Fitting a nanobody to a loop-rich site on an Mth938-like protein

The Mth938-like domain-containing protein from Methylophaga presents a chemically mixed site, formed mostly by loops. Glutamates lie beside an arginine, exposed backbone carbonyls call for hydrogen-bond donors, and phenylalanine and proline rings offer small nonpolar patches. A binder has to cover those patches while compensating the polar groups it takes away from water. All structures and outcomes here come from a structural model, so they are plausible predictions that no measurement has verified.

Target sequence: MKLSEEAVFEFNQIHSYDEQSVTVRQKNTQILKSYDLGFVLTPNQIIENIDVTNIQNLSADTLSALKALAPEVIIFATEAGLSFPLINMAKYFNEQGIGTEFMTLSSACHTYNLLLAEERSVVLLISP

Starting nanobody sequence: QVQLVESGGGLVQAGGSLRLSCAASGSIYRIFIQGWYRQAPGKQRELVATIWGDGSINYADSVKGRFTISRDNAKNTVYLQMNSLKPEDTAVYYCRHRVRVGSKYGDYWGQGTQVTVSS

Backbone model:
């Protein structure tokens, strides 16, 4: 049974994206709104007032906020290559039972919608 | 290694109330999503309510304002308070937990409890 098709309308879903913005179909209302890059998206929340400009050096406050979302996985949408700071951040989350994935914005948006359709707890961090 | 047991179902007149409970056994390391789903005869299983690890709550439109999901972490129990029940709410209700147990992710379902609402 595909519960995810009906459940998608109750959650934030990615409609479209470009190099400067992501358009979200907001949960419950189905209103489309475009958000400049540099925010966090979950099936239940859209968090704009969070500093995600440098994922290789996220503040302790930002890390704490992401941890508090308690997701199965955090997807980091970035063009940055793998580095020691990113590996260390991944370890920080993995040790707490939170999965981490790093990928391009295009891949991240598609992956977010796939996981949403499976009713999985996903956090999408979009770096500018 | 996690088992979910629903209770609190039964027969009730339209307009009445029931409270479902879902007790979890086993050691849960991290909670991602806990929820209630229902399946009426001849229909697909549908989401009723979820409560997420960050405290976010979501309801199906058909139950908003009438149903309330809550949890008691000390008792490892999730509840569904169902008020203003309608015949259309008649279904088998299942609880579901998406959790981590030790090093493994798990998606657990209860056996279901029948709710029947008479007109």
């Amino acid at each position: 049974m595909k519960l995810s098709e009906e459940a998608v309308f109750e959650f934030n879903q990615i409609h479209s994206y470009d190099e400067q913005s992501v358009t979200v179909r907001q949960k419950n209302t189905q209103i489309l709104k475009s958000y400049d890059l540099g925010f966090v998206l979950t099936p239940n929340q859209i968090i704009e007032n969070i500093d995600v400009t440098n994922i290789q050096n996220l503040s302790a406050d930002t890390l704490s906020a992401l941890k508090a979302l308690a997701p199965e996985v955090i997807i980091f949408a970035t063009e940055a290559g793998l580095s020691f700071p990113l590996i260390n951040m991944a370890k920080y989350f993995n040790e707490q039972g939170i999965g981490t994935e790093f990928m391009t914005l295009s891949s991240a948006c598609h992956t977010y919608n796939l996981l949403l359709a499976e009713e999985r707890s996903v956090v999408l961090l979009i770096s500018p | 290694q996690v088992q979910l047991v629903e209770s609190g179902g039964g027969l009730v007149q339209a307009g009445g109330s029931l409270r479902l409970s879902c007790a979890a056994s086993g050691s849960i390391y991290r909670i991602f999503i806990q929820g209630w789903y229902r399946q009426a005869p001849g229909k697909q299983r549908e989401l009723v309510a979820t409560i997420w690890g960050d405290g976010s709550i979501n309801y199906a439109d058909s139950v908003k304002g009438r149903f309330t999901i809550s949890r008691d972490n000390a008792k490892n129990t999730v509840y569904l308070q169902m008020n203003s029940l309608k015949p259309e709410d008649t279904a088998v209700y299942y609880c579901r937990h998406r959790v981590r147990v030790g090093s493994k992710y798990g998606d657990y379902w209860g056996q279901g409890t029948q709710v029947t609402v008479s007109s």

Numbering runs sequentially along each chain and follows no antibody scheme. Residues belong to the nanobody unless marked as the target's. Each trial alters the incumbent, the best design so far, and is compared with it.

What happens when Tyr29 to Ser in CDR1 is combined with Arg96 to Lys in CDR3? The pair is disfavored by the calculation. Tyr29 rests against target Gln96, whereas the short serine finds no lasting partner. Lysine keeps the salt bridge to target Glu119, but Tyr105 loses its hydrogen bond to the backbone of target Glu72. Either substitution could be responsible, and the starting design remains the incumbent.

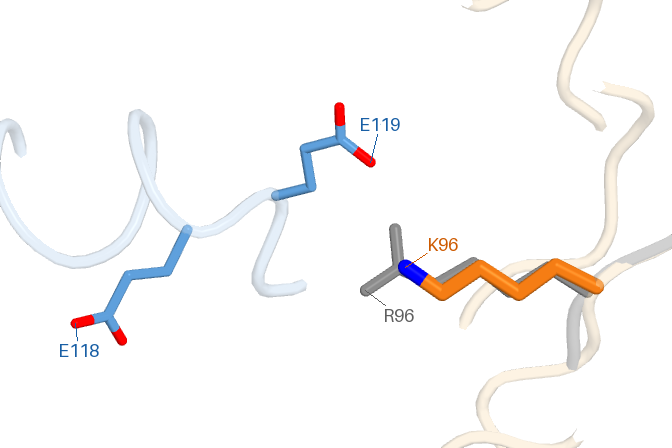
Arg96 to Lys near target Glu118 and Glu119, with the old side chain gray, the new one orange and target residues blue. In every panel, a dashed line is a polar contact in that particular model; the text goes by what most predictions agree on, which may be fewer bonds.

How do Tyr29 to Phe and Phe32 to Tyr, both in CDR1, fare together? The calculation favors them, and both are carried forward. Phe29 still lies against target Gln96 and also meets target Gly97. Tyr32 preserves the ring's contact with target Pro71 and Glu72, while its hydroxyl bonds to the backbone of target Gly97. Adding a hydrogen bond without sacrificing packing is a plausible benefit, although the two effects are not separated.

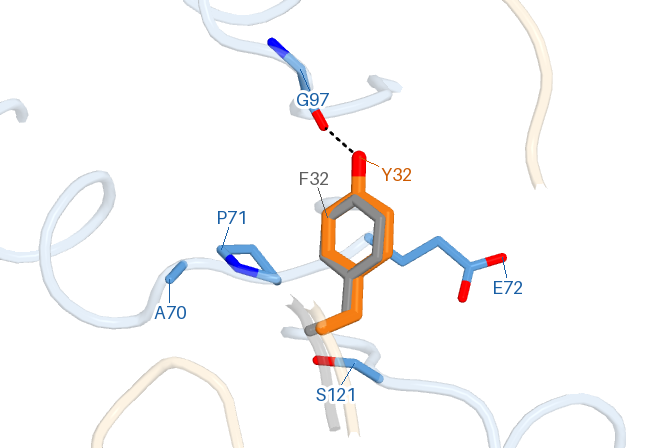
Phe32 to Tyr among target Pro71, Glu72 and Gly97.

What follows from Ser56 to Ala in CDR2 with Arg96 to Lys? This variant is strongly disfavored. Alanine touches target Asn44 as serine does. Arg96, however, now holds both the carboxylate and the backbone of target Glu119, and lysine retains neither. Arg98 and Val-free CDR3 aside, the contacts loosen on both sides of the site: Ile33 and Arg98 leave target Arg120, and Leu47 leaves target Phe11. New hydrogen bonds from Arg98 and Tyr105 apparently do not compensate. Arginine's broad guanidinium may suit this spot better than a single amino group.

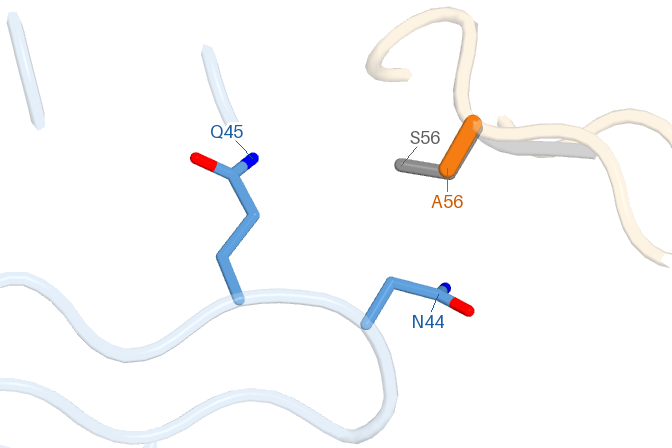
Ser56 to Ala beside target Asn44 and Gln45.

What is the effect of Asn58 to Trp in CDR2? The calculation strongly disfavors it and yields no reliable binding arrangement. Asn58 hydrogen-bonds to the backbone of target Glu10 and to target Asn44, while nestling against target Phe11. A bulky indole probably cannot reproduce that compact polar bridge.

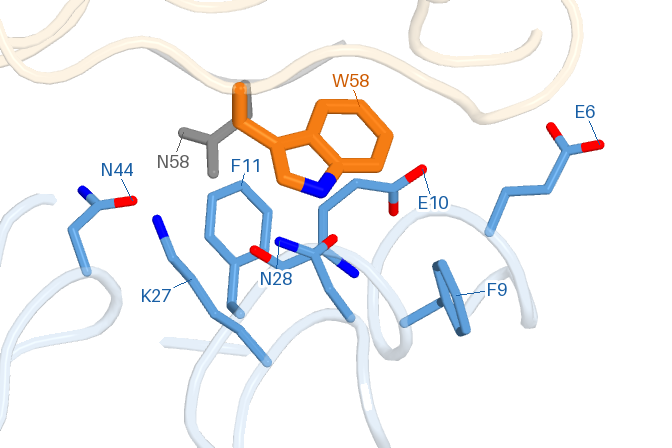
Asn58 to Trp near target Glu10, Phe11 and Asn44, with the variant overlaid on the earlier design's pose.

What comes of Trp52 to Leu in CDR2 plus Arg98 to Glu in CDR3? They are heavily disfavored, and the nanobody's placement becomes uncertain. Trp52 spans target Phe11, Pro43 and Ser121, a reach that leucine is unlikely to match. Arg98 forms a salt bridge with target Glu72 despite lying against the similarly charged target Arg120. Glutamate could relieve that repulsion but would face another acid. Neither substitution can be blamed alone.

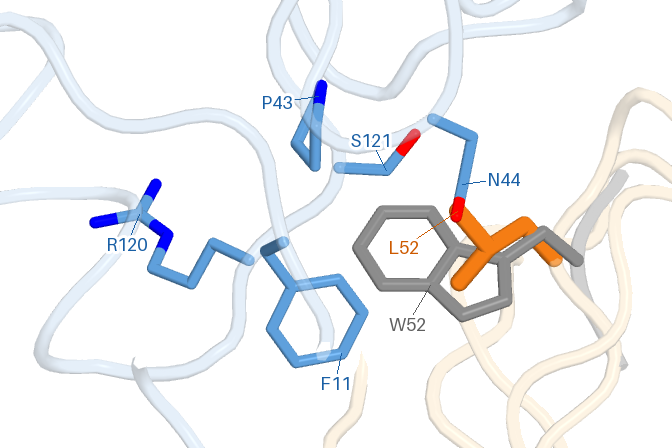
Trp52 to Leu near target Phe11, Pro43 and Ser121, with the variant overlaid on the earlier design's pose.

How does the calculation treat Tyr32 to Thr with Arg96 to Leu? It disfavors them by a wide margin and settles on no dependable complex. Threonine is probably too short to cover target Pro71 and reach target Gly97 as tyrosine does. Leucine offers neither charge nor a side-chain donor to target Glu119.

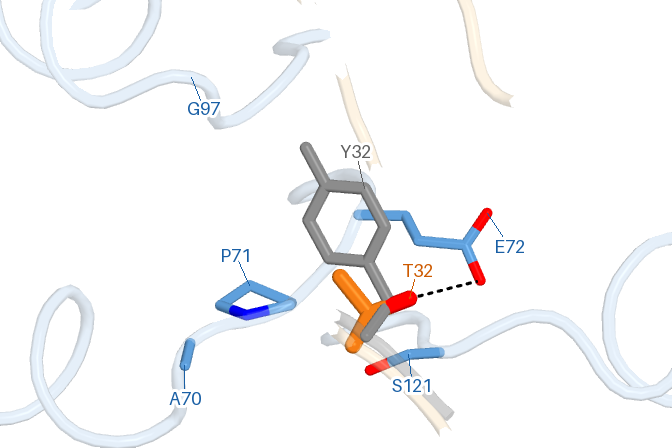
Tyr32 to Thr near target Pro71, Glu72 and Gly97.

What if Tyr32 to Arg accompanies Arg98 to Leu? Again the variant is strongly disfavored, with no credible docking. The ring against target Pro71 is removed, along with the existing salt bridge to target Glu72. An arginine at 32 might in principle serve that glutamate, but nothing suggests that it does.

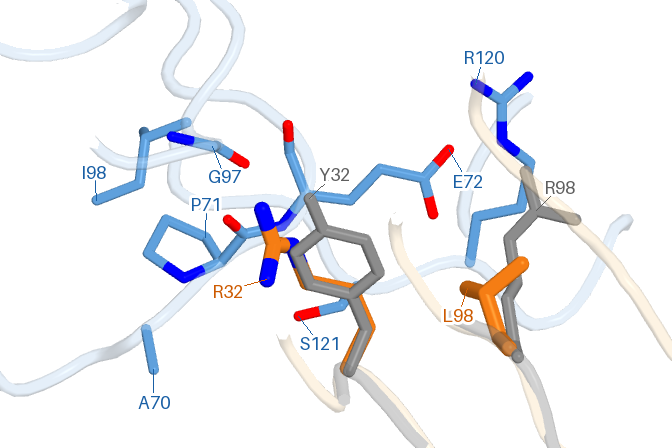
Tyr32 to Arg and Arg98 to Leu around target Pro71, Glu72 and Arg120, with the variant overlaid on the earlier design's pose.

Where do Trp52 to Asp and Ser56 to His lead? The calculation strongly disfavors this pair and cannot place the binder with confidence. Aspartate puts a small charged group where the indole covers the rings of target Phe11 and Pro43, which is likely costly. Histidine may also crowd target Asn44, where serine fits.

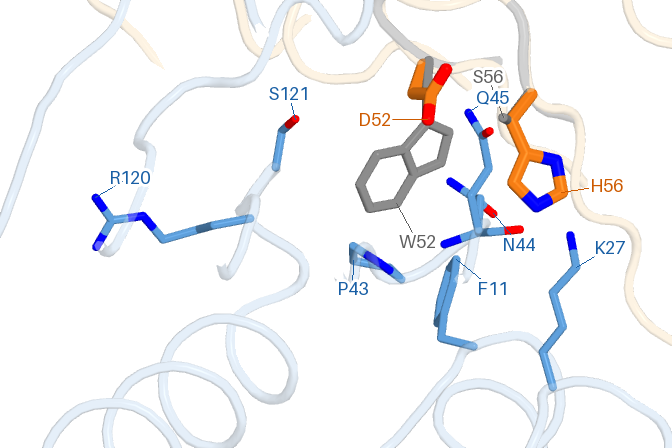
Trp52 to Asp and Ser56 to His near target Phe11, Pro43 and Asn44, with the variant overlaid on the earlier design's pose.

What results from Tyr32 to Phe together with Ile33 to Pro? These neighboring substitutions are sharply disfavored, leaving the complex ill-defined. Phenylalanine lacks the hydroxyl that bonds to target Gly97, and proline replaces a side chain lying against target Arg120 and Ser121. Because the starting design docks with Phe32, proline is the likelier disruption, perhaps through its constraint on the CDR1 backbone.

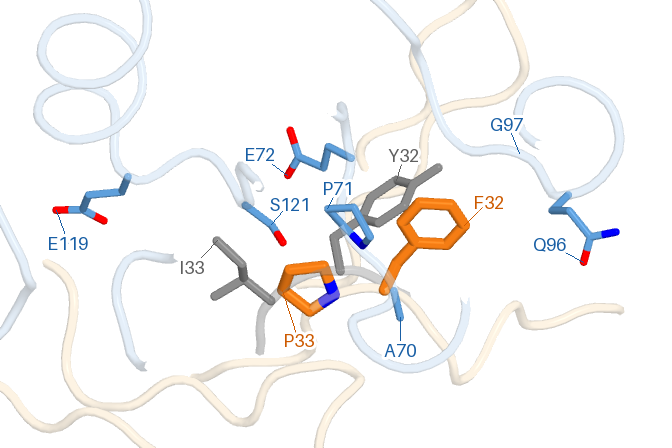
Tyr32 to Phe and Ile33 to Pro near target Pro71, Gly97 and Ser121.

How does Tyr32 to His perform alongside Gly53 to Arg in CDR2? The combination is strongly disfavored by the calculation. The nanobody shifts, and His32 meets target Ser121 and the backbone of target Glu119 instead of tyrosine's partners. Gly53 only grazes target Leu69 and Ala70, and arginine gains no stable contact. Phe29, Ile33 and Asp54 each lose a partner, possibly because the arginine lacks room.

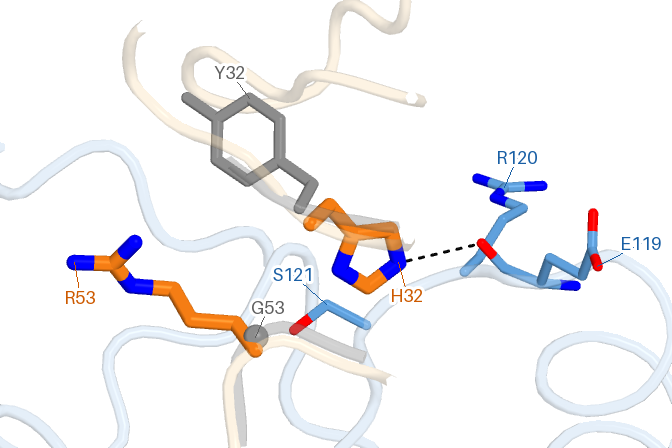
Tyr32 to His and Gly53 to Arg with target Glu119, Arg120 and Ser121, the old binder overlaid on the new pose.

What does Tyr59 to His in CDR2 do? The calculation is essentially indifferent, so the incumbent stays. Tyrosine merely brushes target Glu10 and histidine has no persistent contact, consistent with a peripheral position.

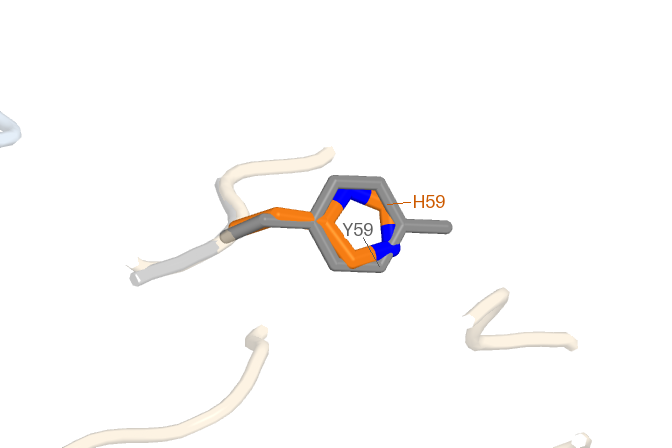
Tyr59 to His, with no target residue close enough to be drawn.

And what of Tyr105 to Val in CDR3? It is favored by the calculation and joins the incumbent. Valine keeps the contact with target Glu72 but gives up tyrosine's hydrogen bond to that residue's backbone. The contacts do not explain the gain, but they show that a modelled hydrogen bond can be dispensable.

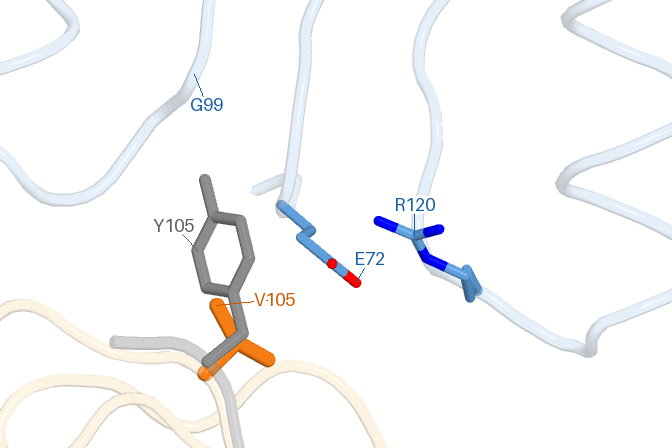
Tyr105 to Val near target Glu72, Gly99 and Arg120.

What happens with Gly53 to Asp and Asn58 to Leu? The calculation comes out strongly against them, and no trustworthy pose emerges. Leucine resembles asparagine in size but cannot make its hydrogen bonds to target Glu10 and Asn44. Aspartate adds charge where glycine skims target Ala70. The result fits a need for polarity at 58 without isolating it.

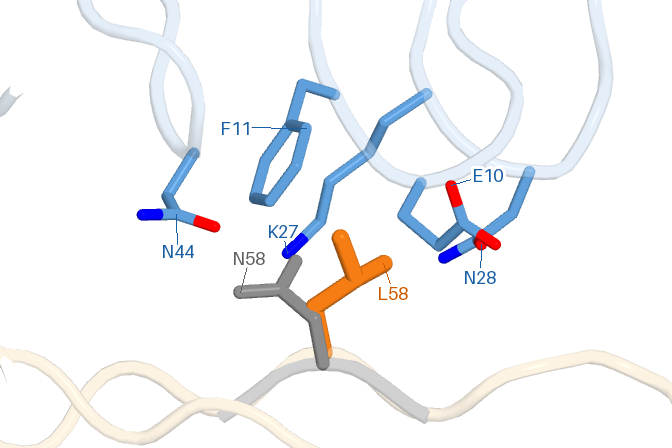
Asn58 to Leu near target Glu10, Phe11 and Asn44, with the variant overlaid on the earlier design's pose.

How do Arg30 to Ile in CDR1 and Gly53 to Ala compare with the incumbent? They are favored, and both are adopted. Position 30 trades a hydrogen bond to the backbone of target Gln96 for packing against target Gly97. Alanine, like glycine, makes only glancing contact with target Ala70, though its methyl might steady CDR2. The credit cannot be divided between them.

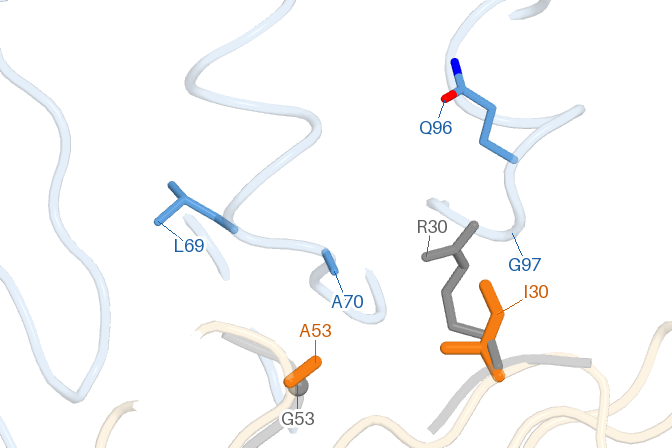
Arg30 to Ile and Gly53 to Ala near target Ala70, Gln96 and Gly97.

What does Ile30 to Asn then change? The calculation has no clear preference, and isoleucine stays. Asparagine restores the bond to the backbone of target Gln96 in place of the packing on target Gly97. Either interaction seems adequate here.

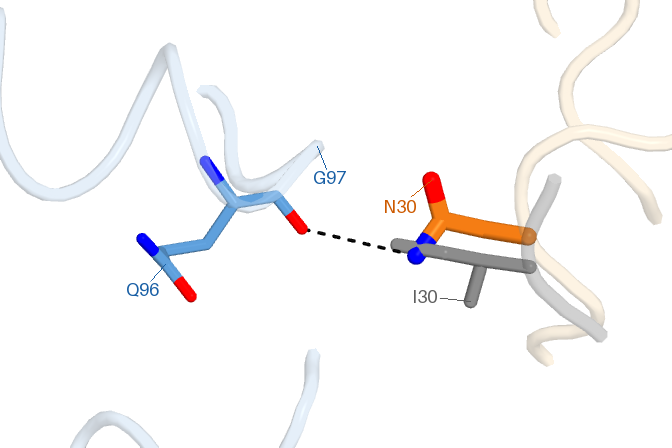
Ile30 to Asn beside target Gln96 and Gly97.

What about Arg100 to Asn in CDR3? It is neither favored nor disfavored, and arginine is retained. Arg100 lies against target Gly97 and bonds to its backbone, while asparagine scarcely reaches it. That contact appears to contribute little.

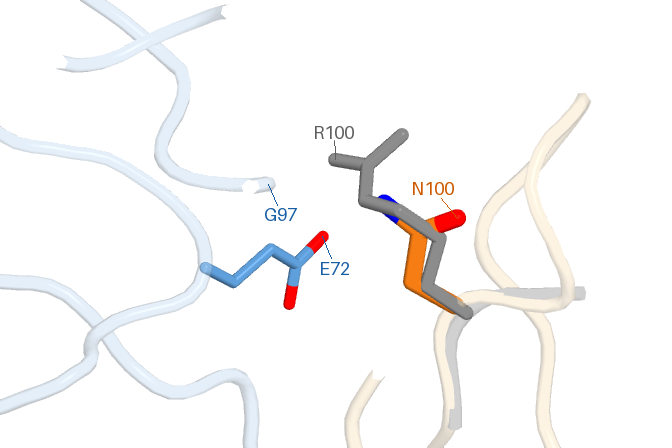
Arg100 to Asn near target Glu72 and Gly97.

How does Tyr32 to Met fare by itself? The calculation disfavors it. Methionine still meets target Glu72 but loses target Pro71 and the bond to target Gly97. Ile30 and Asp54 also lose contacts, and Arg100 moves its hydrogen bond to the backbone of target Gln96. This single substitution supports the value of tyrosine, probably for its rigid ring and hydroxyl together.

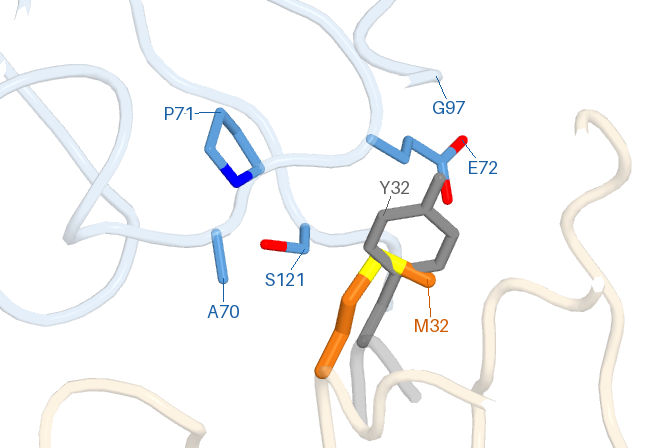
Tyr32 to Met among target Pro71, Glu72 and Gly97.

What is the outcome of Tyr32 to Phe with Arg96 to Ser? The variant is disfavored and is set aside. Phenylalanine keeps the ring contacts but not the bond to target Gly97, and serine loses hold of target Glu119. Ile33, Tyr37 and Leu47 lose packing too. Fresh contacts from Phe29 to target Gly97 and from Asn58 to target Lys27 seem insufficient to offset this.

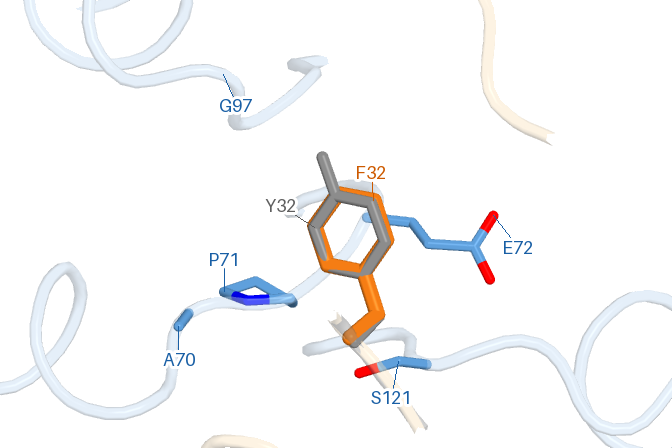
Tyr32 to Phe among target Pro71, Glu72 and Gly97.

The best design overall carries Tyr29 to Phe, Arg30 to Ile, Phe32 to Tyr, Gly53 to Ala and Tyr105 to Val. The calculation strongly favors it over the start and predicts its interface with confidence.

Final nanobody sequence: QVQLVESGGGLVQAGGSLRLSCAASGSIFIIYIQGWYRQAPGKQRELVATIWADGSINYADSVKGRFTISRDNAKNTVYLQMNSLKPEDTAVYYCRHRVRVGSKVGDYWGQGTQVTVSS

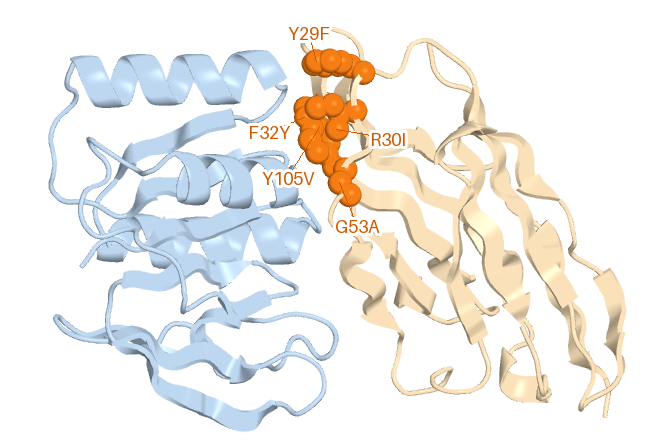
The whole final complex, with the target pale blue, the binder pale orange and side chains that differ from the start as orange spheres.

For this target, the predictions favor a tyrosine at 32 that covers target Pro71 and bonds to the backbone of target Gly97, and a compact amide at 58 bridging target Glu10 and Asn44. They also point to a broad aromatic at 52 over target Phe11 and Pro43, isoleucine at 33, and arginines at 96 and 98 facing target Glu119 and Glu72, although these positions change only in paired trials. The hydrogen bonds from Tyr37 to target Glu119, Asp54 to target Gln45 and Lys64 to target Asn28 are present but untested.

Around this core, the favored designs have a ring at 29, small residues at 53 and 56, and valine at 105, while positions 30, 59 and 100 allow some freedom. The predictions argue against bulk or a nonpolar side chain at 58, charge at 53, proline at 33, shrinking 52, and giving up Tyr32 or either of the salt-bridging arginines.